Mutations in a helical minibinder against a (2Fe-2S) ferredoxin

The target is a (2Fe-2S) ferredoxin from Sphingomonadales, a member of a family of small iron-sulfur electron carriers. The site is formed mostly by loops, with a short helical stretch, and mixes nonpolar side chains, acidic side chains and exposed backbone. The binder is an 86-residue miniprotein that lays two helices across it. All structures and binding outcomes here come from computation, and none has been measured.

Target sequence: MLVRFIDPEGREHVVEGEVGESAMRCATRALIPGVIGECGGAMACATCHCYAAPPAGATLPEPAPQERDMIDGCIDTRPTSRLTCQVVLEPALAGITFTVPASQV

Starting binder sequence: SEEREARIRELRRQIRSLRRVIEDLIAEFDIVRREYIAAVARAEREGGDSSEAERDYKRAQREYAKRIYKRSIGLRDLKHELRALQ

Structure prediction before any mutation:
Amino acid sequence: MLVRFIDPEGREHVVEGEVGESAMRCATRALIPGVIGECGGAMACATCHCYAAPPAGATLPEPAPQERDMIDGCIDTRPTSRLTCQVVLEPALAGITFTVPASQV
Amino acid sequence: SEEREARIRELRRQIRSLRRVIEDLIAEFDIVRREYIAAVARAEREGGDSSEAERDYKRAQREYAKRIYKRSIGLRDLKHELRALQ
Repeated sequence: MLVRFIDPEGREHVVEGEVGESAMRCATRALIPGVIGECGGAMACATCHCYAAPPAGATLPEPAPQERDMIDGCIDTRPTSRLTCQVVLEPALAGITFTVPASQV
Repeated sequence: SEEREARIRELRRQIRSLRRVIEDLIAEFDIVRREYIAAVARAEREGGDSSEAERDYKRAQREYAKRIYKRSIGLRDLKHELRALQ
């Protein structure tokens, strides 16, 4: 399935994601700038934080309370902020876009 | 109260400082990522092995992720305290 990442410089990366893997794993395998994505199984805040835009007609469930709490540890949070380690790729999300926050502000 | 206002100013200063630390760590790792990509490209051109570069990259990934996570927890805690005072 196709997944889009917009990096901190605004460049688009189209990546082949595997159903059942997290969006974070997809990003780290593709070496997306600004996604570090590994902290020994703990929820990695700023290392996997992205703004998520599901494709037309699809929705993401609201983040769980624990994820919402950890989003507060991220920089430049928005209402669309997600921890990509908590977003599992599924066919309905094909064409989902993740925007990597700029490293400043 | 004056004490509450002073604490709010201090929390905002600490939040700004910690955000900067996190931003710097992210930028440092981006350099590591670029160097790894270059090392892989060199190995491919020369018919060589990139296994050592990959091990170094994964080690750096784990180390930076731990450092950023620690600071992110601190940032979350500072933001929670600030909200409680406002």

Mutations are always in the binder. Each round is built on and compared with the working design, the best one so far, which is initially the starting binder.

Round 1. As a result of A65T, predicted affinity falls sharply. A65, in helix 2, rests against target E38, and with threonine the model finds no reliable bound arrangement. The likely reason is that this close approach leaves little room for a larger, branched side chain.

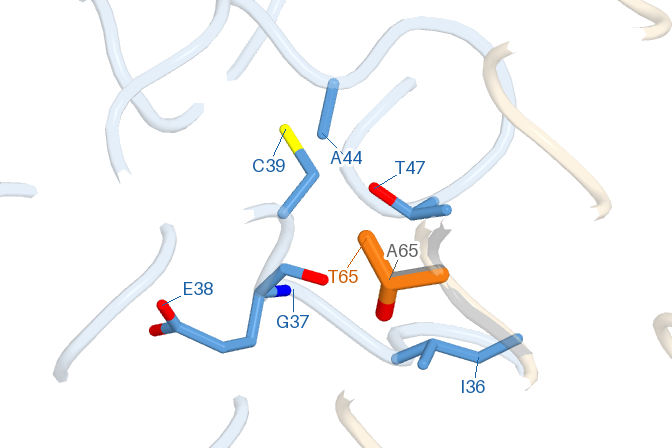
A65T overlaid on the earlier design's pose near target I36, E38 and T47, with the old side chain gray, the new one orange and target residues blue. Only one of the repeated predictions is pictured each time, with dashes for its possible hydrogen bonds; the text goes by what most predictions agree on, which may be fewer bonds.

Round 2. For this binder, R33V is predicted to hinder binding severely. R33, in helix 1, lies against target P33, and the variant cannot be placed on the target with confidence. Arginine's long aliphatic stem can cover a proline ring, which valine is probably too short to reach.

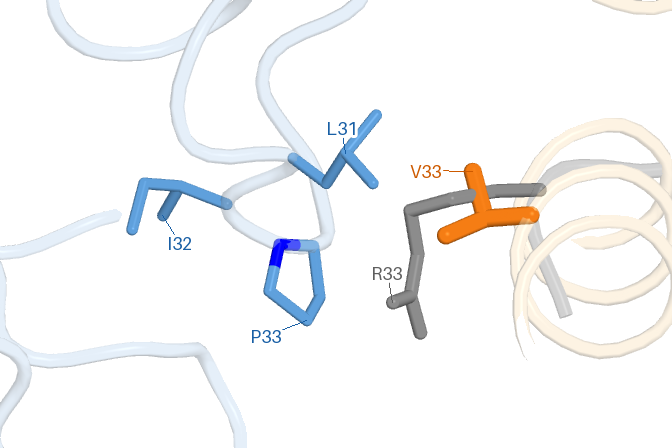
R33V beside target L31, I32 and P33.

Round 3. The mutation modeled here is F29L, and it appears to impair binding greatly. F29, in helix 1, packs against target I36, while the leucine variant has no dependable docked structure. Both residues are hydrophobic, so the size and flat shape of the ring seem to matter.

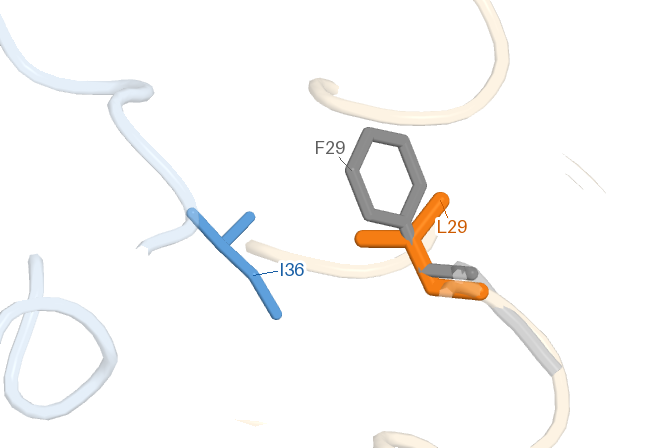
F29L beside target I36.

Round 4. With R76E, computed affinity drops steeply. R76, in helix 2, forms a salt bridge with target D69 and lies against both D69 and D72. Glutamate would put a negative charge beside these aspartates, and repulsion plausibly contributes to the loss of a well-defined complex.

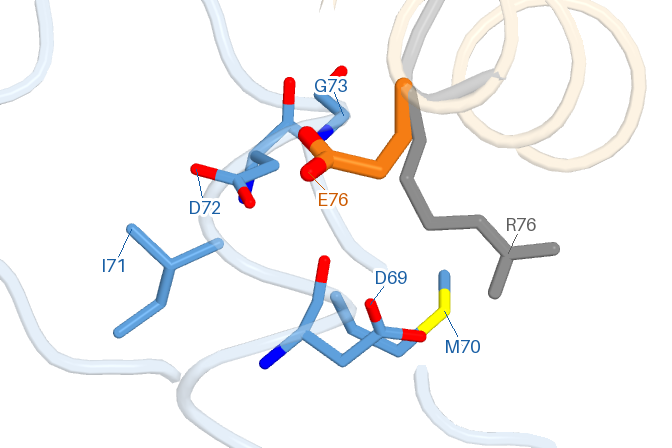
R76E overlaid on the earlier design's pose near target D69, M70, D72 and G73.

Round 5. For this binder, R19N is predicted to be roughly binding-neutral and is not adopted. R19, in helix 1, contacts target I75 and forms a salt bridge with target D76. Asparagine keeps only the I75 contact, which suggests that this ion pair contributes little.

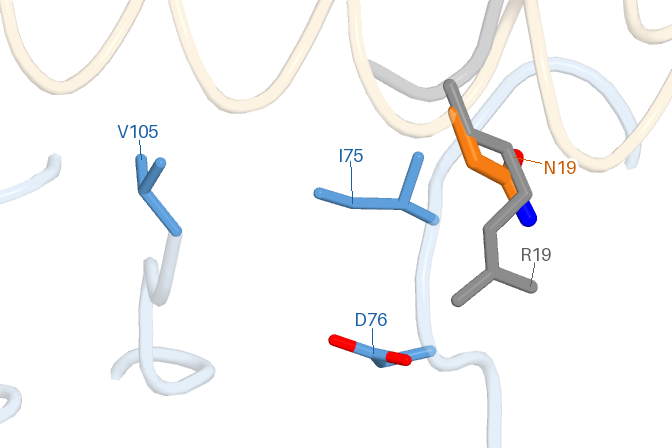
R19N with target I75, D76 and V105.

Round 6. Modeling S72Y indicates that binding is much impaired. S72, in helix 2, sits against target G73 and hydrogen bonds to its backbone. The tyrosine variant yields no trustworthy complex, probably because a bulky ring cannot fit where the helix comes this close to the target's main chain.

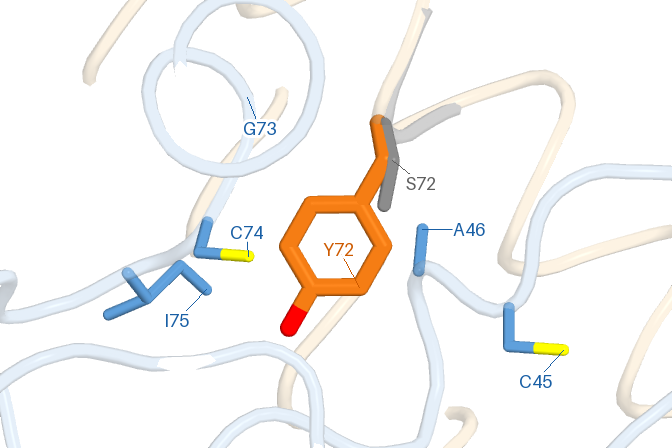
S72Y near target A46, G73, C74 and I75.

Round 7. After R62Q, predicted affinity holds about level, and the working design is unchanged. R62, in helix 2, leans on target E38, whereas glutamine makes no persistent contact with the target. Neither that contact nor the positive charge appears to be needed.

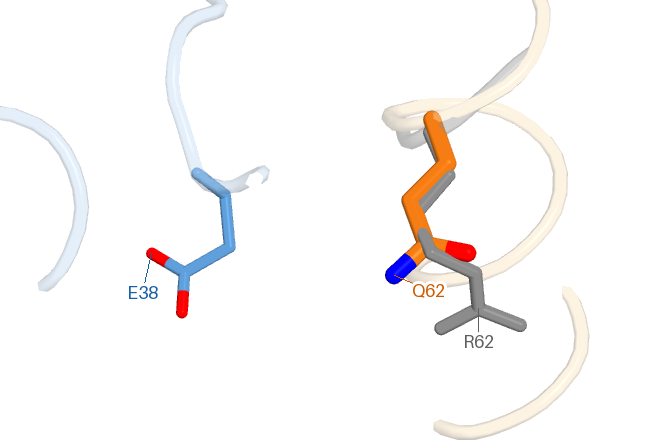
R62Q near target E38.

Round 8. In this binder, E23F is predicted to help binding, and it enters the working design. E23, in helix 1, holds a negative charge close to target D76. Phenylalanine removes that charge and packs against target S103, while binder K79 gains a packing contact with target D72. Relief of repulsion and added packing may both contribute.

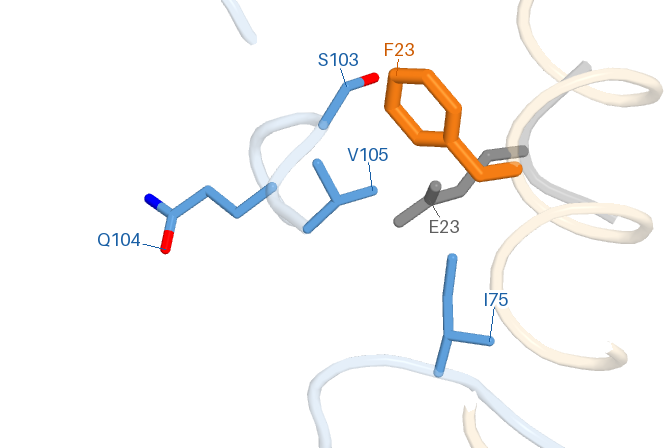
E23F with target I75, S103, Q104 and V105.

Round 9. The modeled mutation is R62W, and it appears to leave binding essentially unaffected, so it is not kept. Tryptophan lies against target E38 as arginine does. Together with round 7, this suggests a position that tolerates wide differences in size and chemistry.

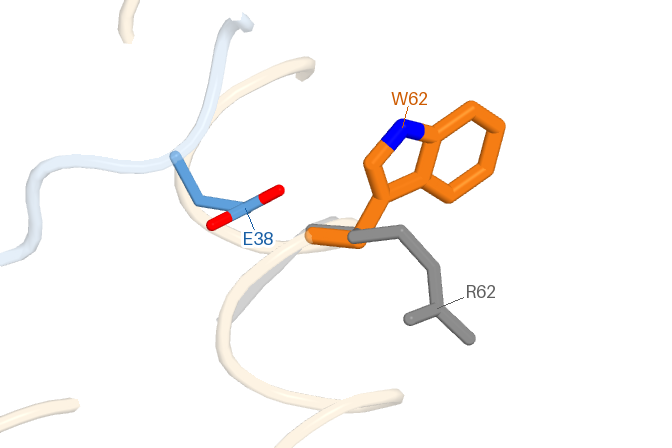
R62W beside target E38.

Round 10. With F23Y, expected affinity stays about the same, and F23 remains. Either ring packs against target S103. The added hydroxyl finds no hydrogen-bond partner on the target, consistent with its lack of effect.

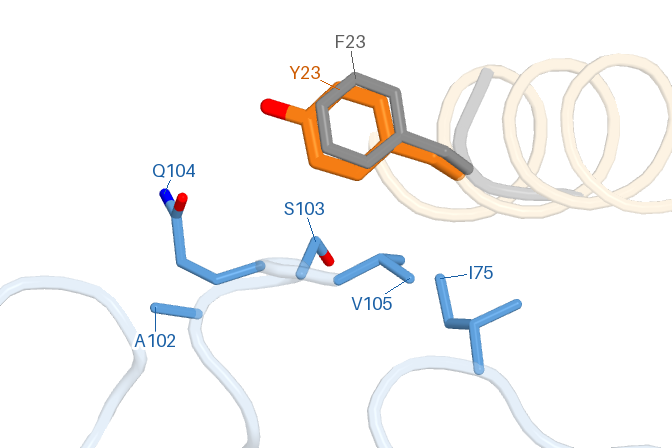
F23Y with target I75, S103, Q104 and V105.

Round 11. For this binder, R76Q is predicted to hinder binding heavily. Glutamine cannot reproduce arginine's salt bridge with target D69, and no convincing complex emerges. Since glutamine is neutral, repulsion alone is unlikely to explain round 4, and arginine itself seems to supply something important.

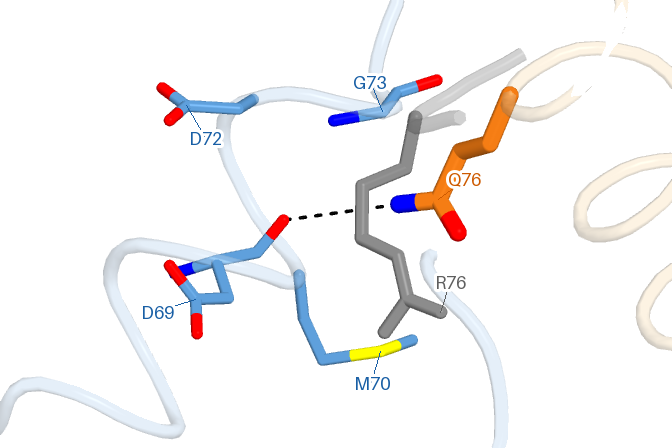
R76Q near target D69, M70, D72 and G73.

Round 12. L18T and F23I, both in helix 1, are modeled together and appear to enhance binding, so both join the working design. Position 18 has no lasting target contact before or after. Position 23 shifts its packing from target S103 to target I75, and binder K79 loses its packing against target D72. Pairing two isoleucines is chemically reasonable, but neither mutation is tested alone, so the gain belongs to the pair.

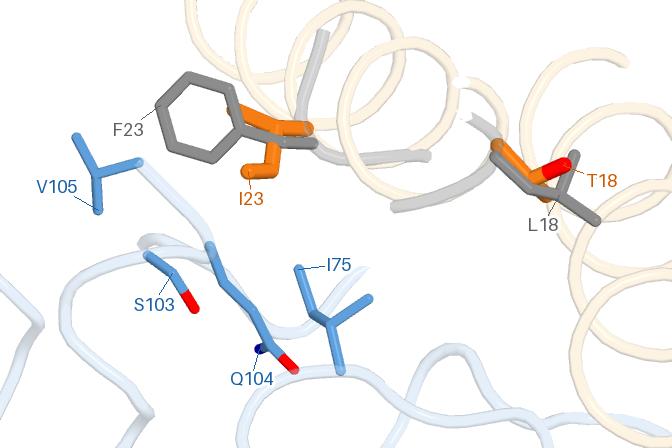
F23I and L18T, with target I75, S103, Q104 and V105.

Round 13. As a result of F29Y and R62K together, predicted affinity decreases, and neither is retained. Position 29 still packs against target I36 and position 62 against target E38, so the contacts do not explain the decline. The earlier tolerance at position 62 casts suspicion on the new hydroxyl at position 29, although this round cannot separate the two.

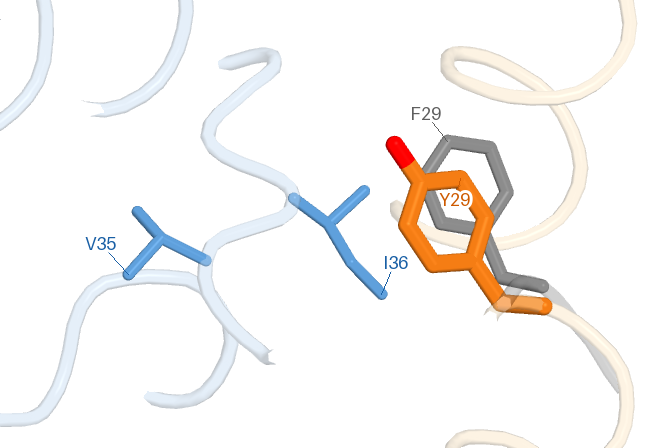
F29Y beside target V35 and I36.

Round 14. In this binder, K79Y is predicted to hinder binding greatly. K79, in helix 2, hydrogen bonds to the backbone of target D72 and C74, while tyrosine only grazes D72. Lysine's flexible chain and charged amine suit exposed backbone carbonyls, and a rigid ring probably cannot reach them in the same way.

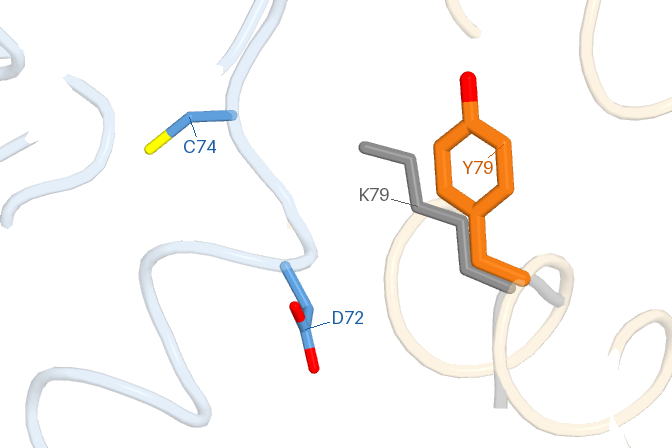
K79Y with target D72 and C74.

Round 15. When R76I is modeled, it appears to impair binding, and arginine stays. Isoleucine packs against target M70, D72 and G73 but gives up the salt bridge with target D69. The predicted loss is smaller than with glutamate or glutamine, perhaps because nonpolar packing partly compensates. All three replacements point to the value of a positive side chain here.

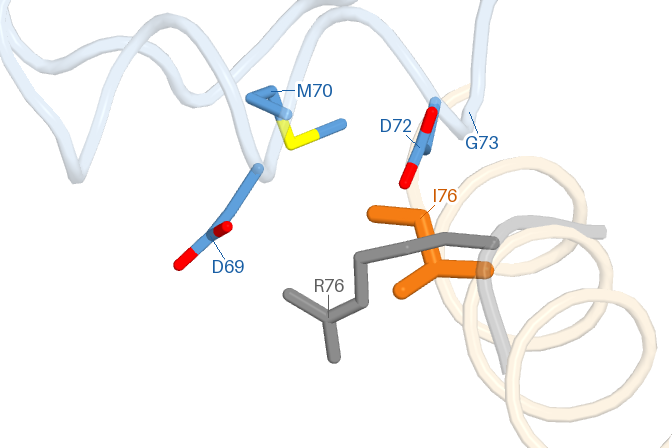
R76I with target D69, M70, D72 and G73.

Round 16. With D30W, computed affinity decreases sharply. D30, in helix 1, only brushes target P33 and G34. Tryptophan packs against both and against target V105, and hydrogen bonds to the backbone of target Q104. Binder R33 gains a hydrogen bond to the backbone of target I32 but loses its packing on target P33, and binder I37 and Y57 both lose target L31. The large ring seems to gain its contacts by displacing more valuable ones.

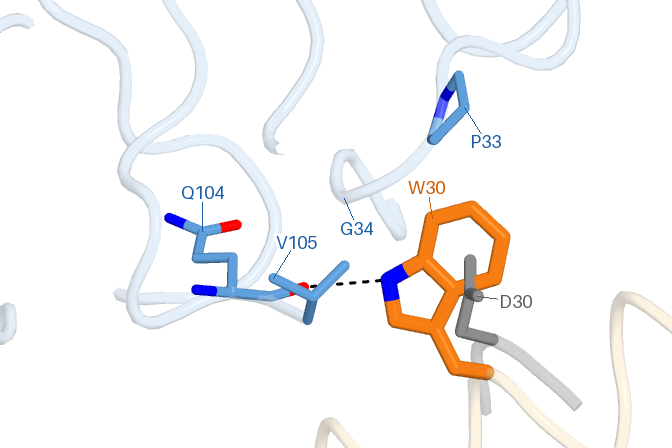
D30W with target P33, G34, Q104 and V105.

Round 17. For this binder, I26F is predicted to help binding, and it is carried into the working design. I26, in helix 1, packs only against target Q104. Phenylalanine keeps that contact and reaches target G34, I36 and T47, while binder D30 now contacts target V105. The ring appears to fill available space between target segments and, unlike tryptophan at position 30, costs no existing contacts.

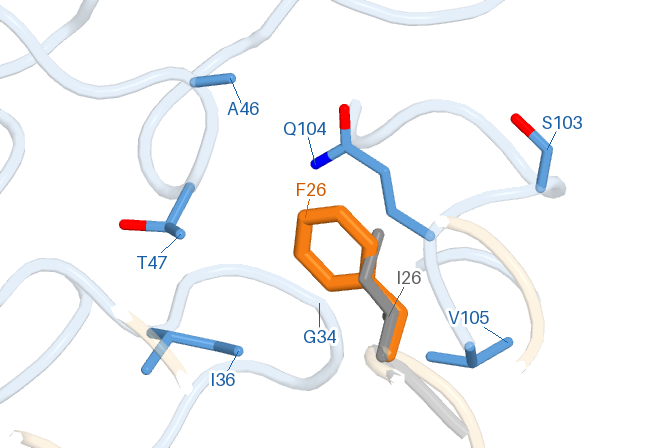
I26F with target G34, I36, T47 and Q104.

Round 18. The mutation modeled is Y36L, and it appears to leave binding largely unaffected, so Y36 is retained. Both side chains pack against target L31 from helix 1. Binder R33 picks up a contact with L31 as binder I37 loses one, suggesting that nonpolar cover there can be redistributed without an aromatic ring at position 36.

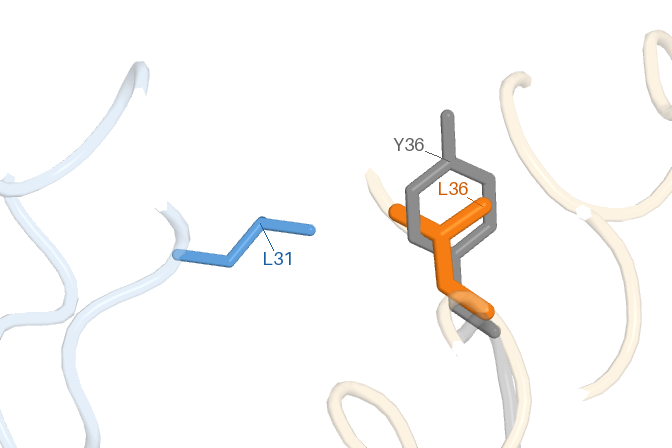
Y36L beside target L31.

The best design overall is the one from round 17. It differs from the start by L18T, E23I and I26F, has a confidently modeled interface, and is predicted to bind far better than the starting binder.

Final binder sequence: SEEREARIRELRRQIRSTRRVIIDLFAEFDIVRREYIAAVARAEREGGDSSEAERDYKRAQREYAKRIYKRSIGLRDLKHELRALQ

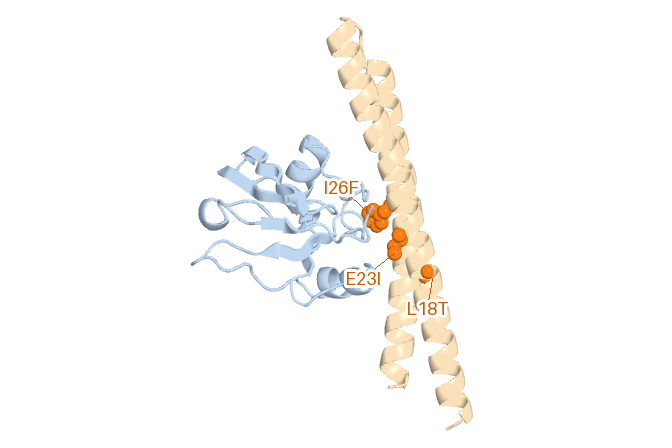
The final complex, with the target pale blue, the binder pale orange and the side chains that differ from the start shown as orange spheres.

On helix 1, the predictions favor well-fitted nonpolar packing. Phenylalanine suits binder position 26, where it spans target G34, I36, T47 and Q104, and position 29, where it meets target I36. Position 23 favors an uncharged, hydrophobic side chain over glutamate, and in the final design its isoleucine contacts target I75 and S103. Position 33 favors the long arginine over target P33, while binder Y36, I37 and, from helix 2, Y57 cover target L31.

On helix 2, the predictions favor positive side chains facing the target's acidic stretch: binder R76 paired with target D69, and binder K79 bonded to the backbone of target D72 and C74. Binder H80 and R83 also engage these aspartates, although neither is varied here. The close approaches favor small residues, with binder A65 against target E38 and binder S72 against target G73. Binder positions 19, 36 and 62 accept the single substitutions tried with little predicted effect.

The changes to avoid, according to the models, are added bulk at binder positions 65 and 72, smaller side chains at 29 and 33, loss of the positive residues at 76 and 79, and negative charge near the target's aspartates. Large rings are favored where they fill open space, as at position 26, and disfavored where they disturb neighboring contacts, as at position 30.